# Mutating an antibody Fv against bacterial TsaE

The target was the bacterial tRNA threonylcarbamoyladenosine biosynthesis protein TsaE.

Target sequence: MSRYDSRQMPHVLDIVSHSAAQTVRIGHRLGELLGPGDTLLLYGDFGAGKTHLTKGIAQGLGSDDMVNSPSFVLINEYRSGLAHRRAPIYHIDLYRIEDPAALVGIGLDDALDGHGICVIEWAERLDALLPPEHLAIHLRHVSETKRSLRFEPHGQRAADLIESLKRTAFA

Starting Fv, numbered sequentially along each chain: VH: QVQLVQSGAEVKKPGASVKVSCKASGYTDDWYLMHWVRQAPGQGLEWMGRISIFRGTTKYAPRLQDRVTMTRDTSTSTVYMELSSLRSEDTAVYYCAREEDNEGFQYWGQGTTVTVSS VL: DVVMTQSPLSLPVTLGQPASISCKSSQSSVFINGQSLLHWFQQRPGQSPRRLIYKGSNRASGVPDRFSGSGSGTDFTLKISRVEAEDVGVYYCMQHLGGLYTFGQGTRLEIK

Structure prediction before any mutation:
Amino acid sequence: MSRYDSRQMPHVLDIVSHSAAQTVRIGHRLGELLGPGDTLLLYGDFGAGKTHLTKGIAQGLGSDDMVNSPSFVLINEYRSGLAHRRAPIYHIDLYRIEDPAALVGIGLDDALDGHGICVIEWAERLDALLPPEHLAIHLRHVSETKRSLRFEPHGQRAADLIESLKRTAFA
Amino acid sequence: QVQLVQSGAEVKKPGASVKVSCKASGYTDDWYLMHWVRQAPGQGLEWMGRISIFRGTTKYAPRLQDRVTMTRDTSTSTVYMELSSLRSEDTAVYYCAREEDNEGFQYWGQGTTVTVSS
Amino acid sequence: DVVMTQSPLSLPVTLGQPASISCKSSQSSVFINGQSLLHWFQQRPGQSPRRLIYKGSNRASGVPDRFSGSGSGTDFTLKISRVEAEDVGVYYCMQHLGGLYTFGQGTRLEIK
């Protein structure tokens, strides 16, 4: 078979979510596949569903913690609740960061050092600290109830993660 | 519960390499980092690097990064540390140590003595 | 290039008396929510190290309550309220920052 017939990026995944509840469910399925050292970068405007996706992700990791926007705190830490598998979940919101130098002062490089699972909102504020391996997720408003989620893997782990998610989302 | 058992003592000549193993037993999840720490005779502890069991990724002390390699075999719950181009200054006890959850090194191996002499 | 400085390096203590060990970092290890990524270890003679205190002040499982940790930023202290014979050994602080881990030089505790 000619490779020319496979023009799509085989690891990119596009999903339309029809409700906040569906966005949470997508996050749940993704969360079930994550582990320490995974980094998710969430891109999108206010109301695009980033916190709903993060809520689902924390649920898929077995967290009982209440997921809220970390807005003024910059970083919330949740605990995974899976039996015999414990790691921090760092929920990071960079909306208020204007100077990239401030990222070092909040401990972002330590959050990214491989102990936990990082979910970073407003990731376009990252600069030199952008991890080379990550999963980029672009959320866009489509209509009143619909959101578009585009999953773009960077690196082999992220590609494997997306292929696993494709199997889970369509089973 | 978790126990870390290391391979036996090694005697090496300068310029050789050594590979020390660390086998985890008891509870066998993969959500942790395995560190290597060495202690030269009469000296303090020196961190050498770590490997993520879940991801297989490594981070090494800058002083050693050209000579140290860490690998894991998840099927046997075993981590390996290889140190090349050995010098007499590498004579030390080498420890593996398991870290969970950013909480420091909760479990330590018994240590492996590596002696580098002519 | 984090430098961890312990003092004193040698600590002779009378049995039953308190002991205090200082650990100072050249660079702050304050982490998310004000947590410090600084830990304390004990190495008894002839043994592997063991964890005593993690994240500045949390006592590890099985560690007697006479051990306590305090401090923040760059200055940390390990205290033993009443030294017992089994406390003889070398005590190390360790900080990690940016995925790199650094031990202090060690403090040798001995009974007078």

All structures and binding effects described here came from computation, and none was measured.

## The contacts around target Asp113 and His115

The first variant combined heavy-chain p.Leu33Thr in CDR-H1 with p.Arg50His in CDR-H2. Leu33 had rested against target His115, and Arg50 had hydrogen-bonded to the backbone of target Asp113. The pair was predicted to be neutral, so the starting design remained the template. Thr33 kept the leucine's contact, while His50 only grazed target Asp113. Heavy-chain Glu99 and Asn102 lost their hydrogen bonds to target His115, but a new salt bridge from heavy-chain Glu103 to target Arg79 may have compensated.

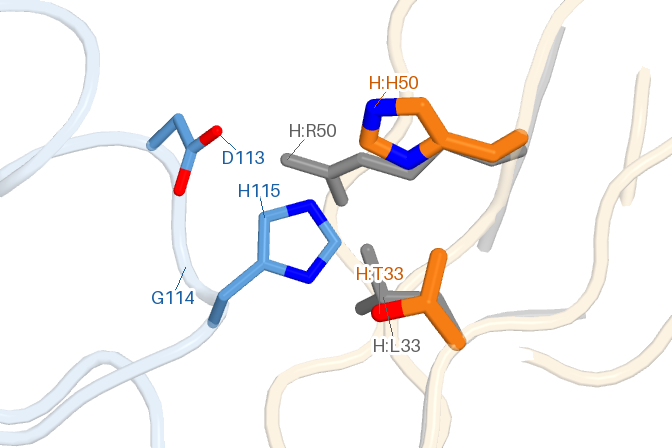
Heavy-chain p.Leu33Thr and p.Arg50His are shown with old side chains in gray, new ones in orange, and target Asp113, Gly114 and His115 in blue. Each close-up shows one of several predicted models, with close polar atoms joined by dashes; the discussion ignores those that don't recur across predictions.

Light-chain p.Tyr101Arg replaced a CDR-L3 tyrosine that had hydrogen-bonded to target His115. Predicted affinity was higher, and this variant became the template. The arginine formed a salt bridge with target Asp113, and light-chain Val30 and Gly99 picked up contacts with target Asp110, although heavy-chain Glu99 let go of target His115. A positive side chain probably suited this acidic stretch better than a neutral ring did.

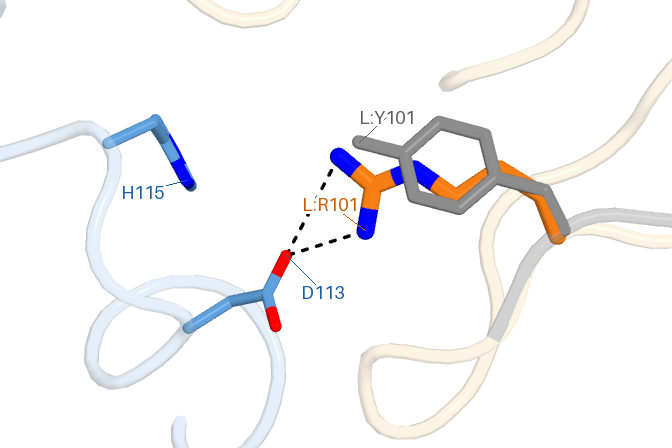
Light-chain p.Tyr101Arg is shown beside target Asp113 and His115.

Next came heavy-chain p.Ser52Val and p.Thr57Asn, at CDR-H2 positions that had made no consistent contact with TsaE. The variant ranked better, and both mutations were carried into the template. Val52 settled against target Pro36, a natural partner for a small hydrophobic group, and Asn57 hydrogen-bonded to the backbone of target Gly114. Engaging these idle positions plausibly helped, though neither mutation was tested alone. The salt bridge from light-chain Arg101 to target Asp113 disappeared, so it was not a fixed feature of the interface.

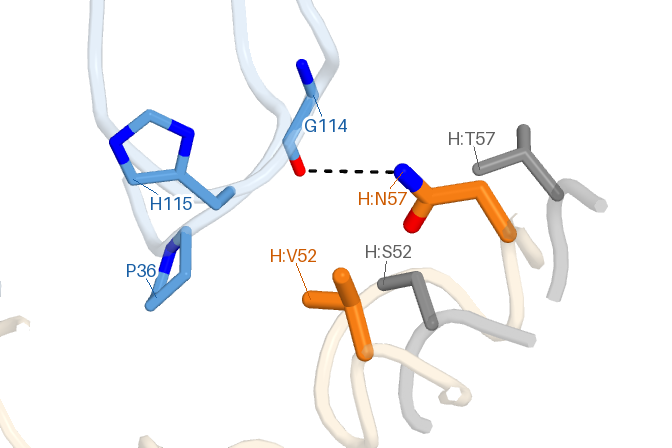
Heavy-chain p.Ser52Val and p.Thr57Asn appear with target Pro36, Gly114 and His115.

## The basic patch from target Arg79 to Arg86

Heavy-chain p.Asp29Phe in CDR-H1 was paired with p.Gln106Asp in CDR-H3. Asp29 had lain against target His84 and Arg85, while Gln106 had just brushed target Arg86. Predicted affinity was much lower, and the pair was dropped. Neither new residue held on to the target, and heavy-chain Tyr27 lost its contact with target His84. Replacing a small acid with a bulky ring beside a basic loop may have been the problem, but the two mutations could not be separated.

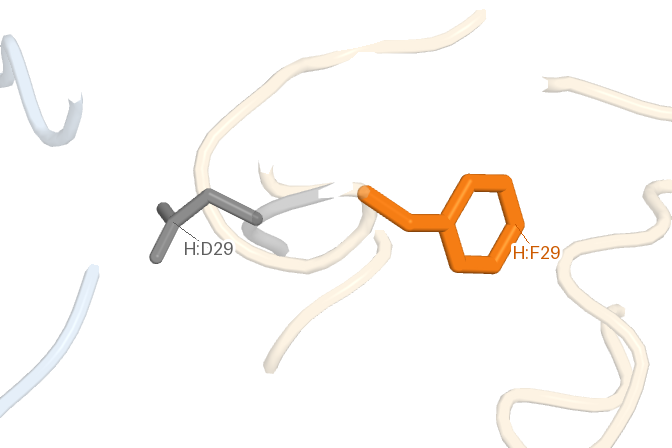
Heavy-chain p.Asp29Phe is shown with the template overlaid on the variant's pose and no target residue near enough to draw.

In CDR-H3, heavy-chain p.Asp101Leu replaced an aspartate that had formed salt bridges with target Arg79 and Arg86 and had sat against target Arg86 and Ala87. The variant ranked worse and was not kept. Leucine preserved the packing but could not pair with the arginines, which suggested that the charge was what mattered here.

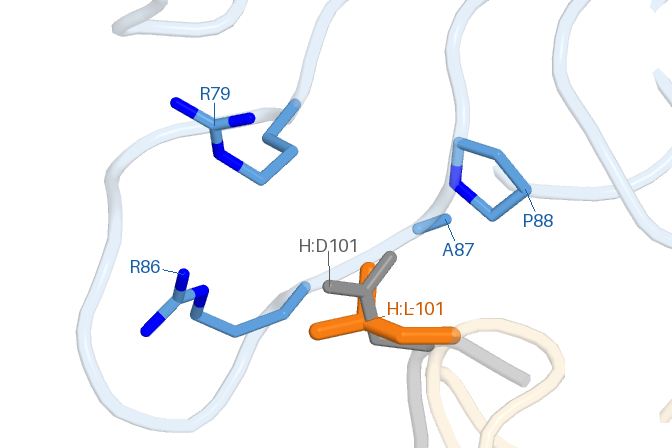
Heavy-chain p.Asp101Leu is drawn among target Arg79, Arg86, Ala87 and Pro88.

## CDR-H2 and the loop around target Pro36

Heavy-chain p.Arg55Thr was tried with light-chain p.Gly56Ala, at a CDR-L2 position with no lasting target contact. Arg55 had hydrogen-bonded to the backbone of target Gly37 and formed salt bridges with target Asp38 and Glu133. It had also leaned on target Gly37 and the like-charged Arg157. Predicted affinity was essentially unchanged, and the template stayed. Thr55 touched only target Gly37, and light-chain Ala56 remained out of contact. Relief from repulsion by target Arg157 may have offset the lost salt bridges.

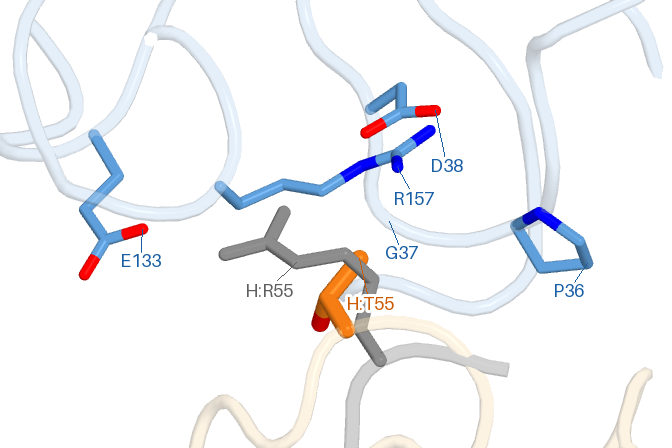
Heavy-chain p.Arg55Thr is shown with target Pro36, Gly37, Asp38, Glu133 and Arg157.

Heavy-chain p.Val52Phe enlarged the side chain that had rested on target Pro36. It was predicted to be strongly deleterious and was discarded. The complex could not be modelled with confidence, so there were no reliable new contacts to examine. One reasonable guess was that a space that accommodated serine or valine had no room for a phenyl ring.

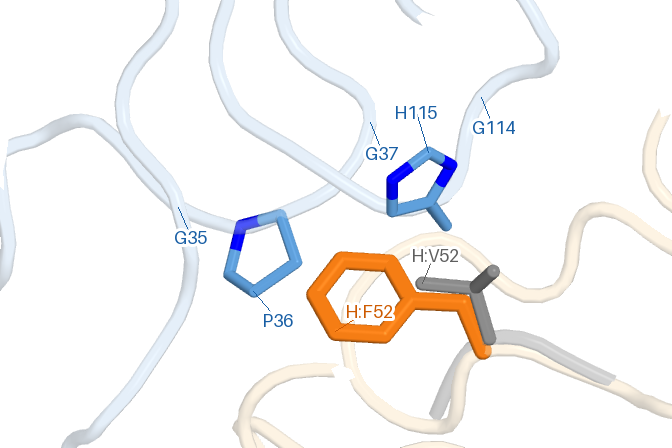
Heavy-chain p.Val52Phe is overlaid on the template's pose, near target Gly35, Pro36, Gly37, Gly114 and His115.

Heavy-chain p.Arg55Thr was then made alone, again removing the arginine that had bridged target Asp38 and Glu133. It ranked about level with the template and was not adopted. Threonine again kept only the contact with target Gly37, so the arginine's elaborate network seemed to bring little net benefit. Heavy-chain Val52 traded target Pro36 for Gly114, and heavy-chain Asn57 lost its backbone hydrogen bond, suggesting some freedom in how this loop sat.

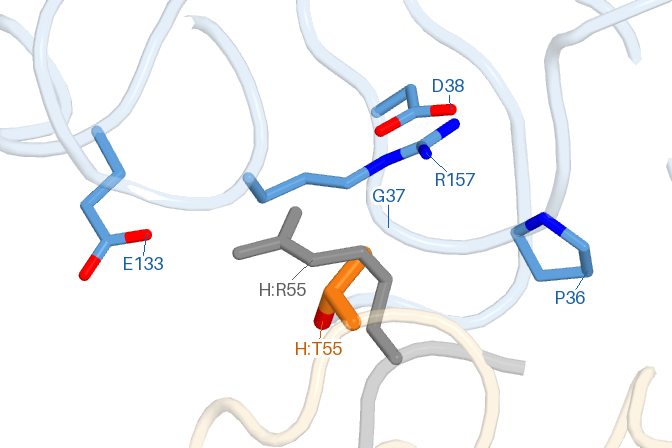
The single mutation heavy-chain p.Arg55Thr appears beside target Pro36, Gly37, Asp38, Glu133 and Arg157.

Another variant joined heavy-chain p.Arg55Thr to p.Asp30Thr in CDR-H1. In the template, Arg55 had its salt bridges to target Asp38 and Glu133, whereas Asp30 only skimmed target Arg85. The combination was predicted to be neutral, leaving the template as it was. Thr55 lay against target Gly37, and Thr30 found no regular partner. Heavy-chain Asp30 had formed a salt bridge with target Arg85 in the starting design, but by this stage it probably had little to lose.

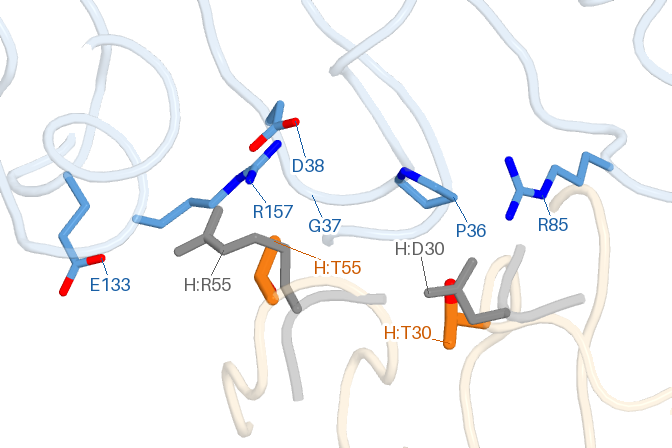
Heavy-chain p.Asp30Thr and p.Arg55Thr are shown with target Pro36, Gly37, Asp38, Arg85, Glu133 and Arg157.

Heavy-chain p.Arg55Glu reversed the charge of the residue that had sat among target Asp38, Glu133 and Arg157. This variant ranked far worse and was set aside. The Fv took a different pose, in which Glu55 made only a glancing contact with target Lys166. Since threonine had been tolerated, losing the arginine was an unlikely explanation. More probably, repulsion from the target's acids outweighed any attraction to its Arg157.

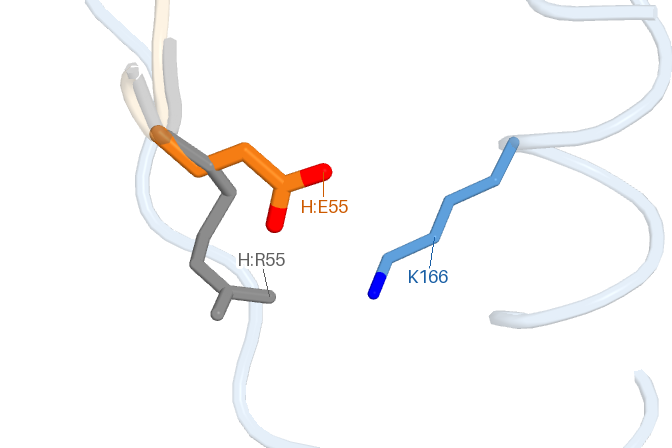
Heavy-chain p.Arg55Glu is shown near target Lys166, with the template overlaid on the variant's pose.

Heavy-chain p.Arg55Leu came together with light-chain p.Phe31Met in CDR-L1. The arginine had held its network around target Gly37 and Asp38, and the phenylalanine had lain against target Asp110. Predicted affinity was far lower, and neither mutation was kept. No trustworthy pose emerged, so contacts could not explain the result. A hydrophobic leucine among charged residues, the loss of the light-chain ring, or both could have been responsible.

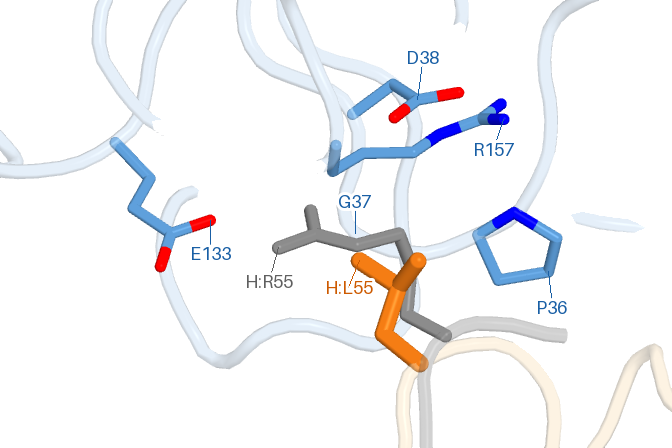
Heavy-chain p.Arg55Leu is drawn with target Pro36, Gly37, Asp38, Glu133 and Arg157.

## The acidic stretch at target Asp110 and Asp113

Light-chain p.Gly99Tyr put a large side chain on a CDR-L3 position that had lightly touched target Asp110 and Asp113. The mutation was predicted to be deleterious and was not retained. The tyrosine did reach target Asp113, but light-chain Ile32 lost target Asp110 and Ala111, and light-chain Asn33 lost its hydrogen bond to the backbone of target Ile75. The added bulk seemed to have come at the expense of CDR-L1.

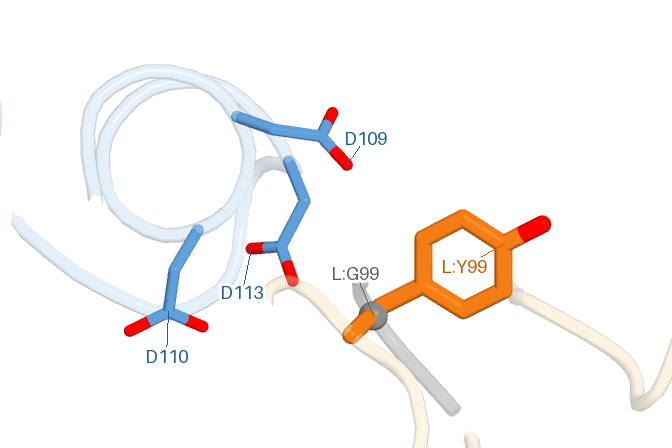
Light-chain p.Gly99Tyr appears beside target Asp109, Asp110 and Asp113.

Heavy-chain p.Arg50Ser shortened the residue that had hydrogen-bonded to the backbone of target Asp113. It ranked worse, so the template kept its arginine. Serine fell short of the target, and the hydrogen bonds from heavy-chain Asn57 to target Gly114 and from heavy-chain Asn102 to target Tyr90 also went. Histidine had lost the same backbone bond without a net penalty, albeit with a second mutation and on an earlier template, so side-chain size may have mattered as well.

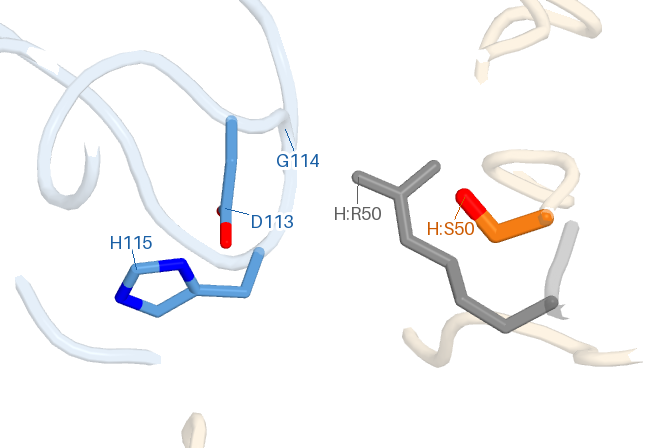
Heavy-chain p.Arg50Ser is shown with target Asp113, Gly114 and His115.

## CDR-H3 and CDR-L3 across the charged patches

Heavy-chain p.Asp101Phe was combined with light-chain p.His96Arg. The aspartate had paired with target Arg79 and Arg86, while the histidine had made only faint contact with target Asp113 and His115. Predicted affinity was lower, and the template was unchanged. Yet the new contacts looked rich: Phe101 spread over target Arg79, Arg86, Ala87 and Pro88, and Arg96 formed salt bridges with target Asp110 and Asp113 and hydrogen-bonded to target His115. Losing the heavy-chain salt bridges may have outweighed those gains, though the arginine's own effect remained unknown.

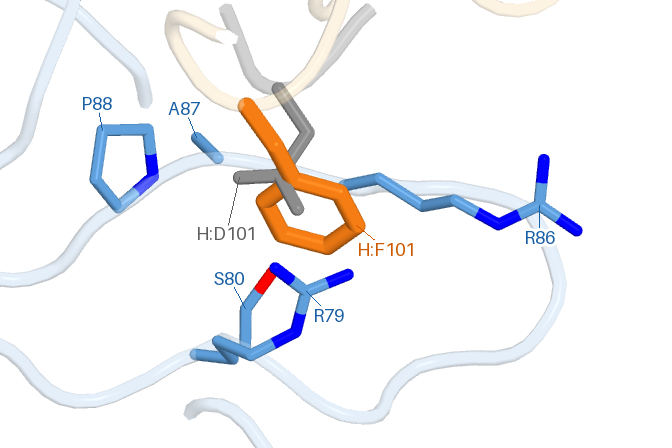
Heavy-chain p.Asp101Phe is drawn among target Arg79, Ser80, Arg86, Ala87 and Pro88.

Heavy-chain p.Asp101Thr replaced the same partner of target Arg79 and Arg86, this time alongside light-chain p.Leu97Asp, whose leucine had grazed target Asp110. The pair ranked worse and was dropped. Thr101 contacted target Arg86, Ala87 and Pro88 without salt bridges, and Asp97 did not engage the target. The missing heavy-chain charge was again a likely cause, although a new acid near target Asp110 could have contributed.

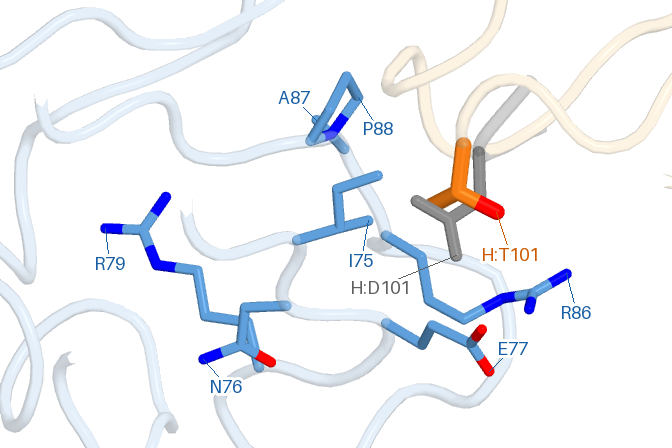
Heavy-chain p.Asp101Thr is shown with nearby target residues, including Arg79, Arg86, Ala87 and Pro88.

## The aromatic residues of CDR-H2 and CDR-L1

Heavy-chain p.Phe54Ile was paired with light-chain p.Phe31Tyr. Phe54 had covered target Leu34, Gly35, Pro36 and Arg157, and Phe31 had rested on target Asp110. Together the mutations were predicted to be highly deleterious, and they were rejected. The pose shifted, leaving Ile54 with only target Pro36 and Tyr31 just within reach of target Ile106. Heavy-chain Trp31 also lost target Leu61 and Ile117. A branched side chain may have been a poor substitute for a flat ring, or the added hydroxyl may have displaced CDR-L1.

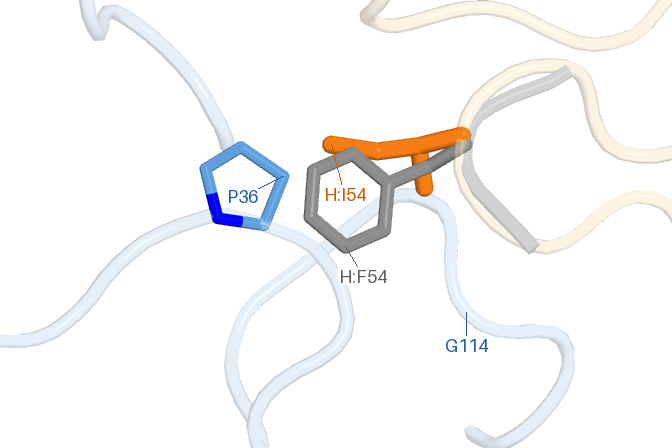
Heavy-chain p.Phe54Ile appears with target Pro36 and Gly114, with the template overlaid on the variant's pose.

## The whole interface

The best design carried light-chain p.Tyr101Arg and heavy-chain p.Ser52Val and p.Thr57Asn. It ranked far better than the start, and its interface was predicted with confidence.

Final Fv: VH: QVQLVQSGAEVKKPGASVKVSCKASGYTDDWYLMHWVRQAPGQGLEWMGRIVIFRGNTKYAPRLQDRVTMTRDTSTSTVYMELSSLRSEDTAVYYCAREEDNEGFQYWGQGTTVTVSS VL: DVVMTQSPLSLPVTLGQPASISCKSSQSSVFINGQSLLHWFQQRPGQSPRRLIYKGSNRASGVPDRFSGSGSGTDFTLKISRVEAEDVGVYYCMQHLGGLRTFGQGTRLEIK

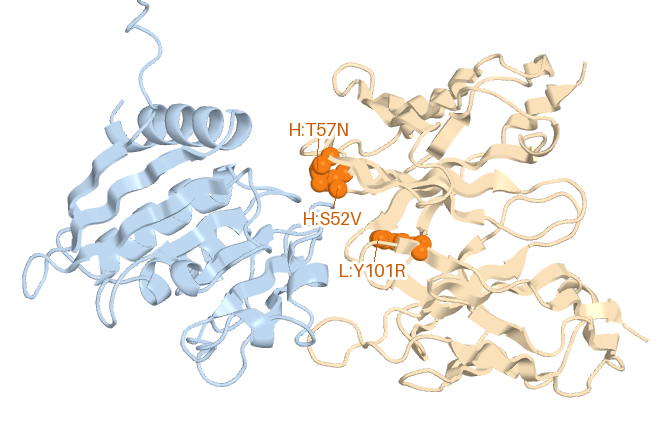
The final complex is shown with TsaE in pale blue, the Fv in pale orange and the side chains that differ from the start as orange spheres.

The predictions favored acids facing the target's basic patch. Heavy-chain Asp101, paired with target Arg79 and Arg86, was the clearest case, since every variant that replaced it ranked worse. Heavy-chain Glu100 and Glu103 also paired with target Arg86. Near target Asp113, the predictions favored arginine over tyrosine at light-chain position 101, and over serine at heavy-chain position 50.

Around target Pro36, the favored design offered a compact heavy-chain Val52, introduced together with polar Asn57, and the rings of heavy-chain Trp31 and Phe54. Light-chain Phe31 and Ile32 supplied packing near target Asp110. Support for these last four was indirect, as the tryptophan and isoleucine were never mutated and the phenylalanines changed only alongside other mutations. Heavy-chain position 55 accepted either arginine or threonine.

The predictions argued against glutamate at heavy-chain position 55, bulky rings at heavy-chain position 52 or light-chain position 99, and exchanging the charge of heavy-chain Asp101 for extra contact surface.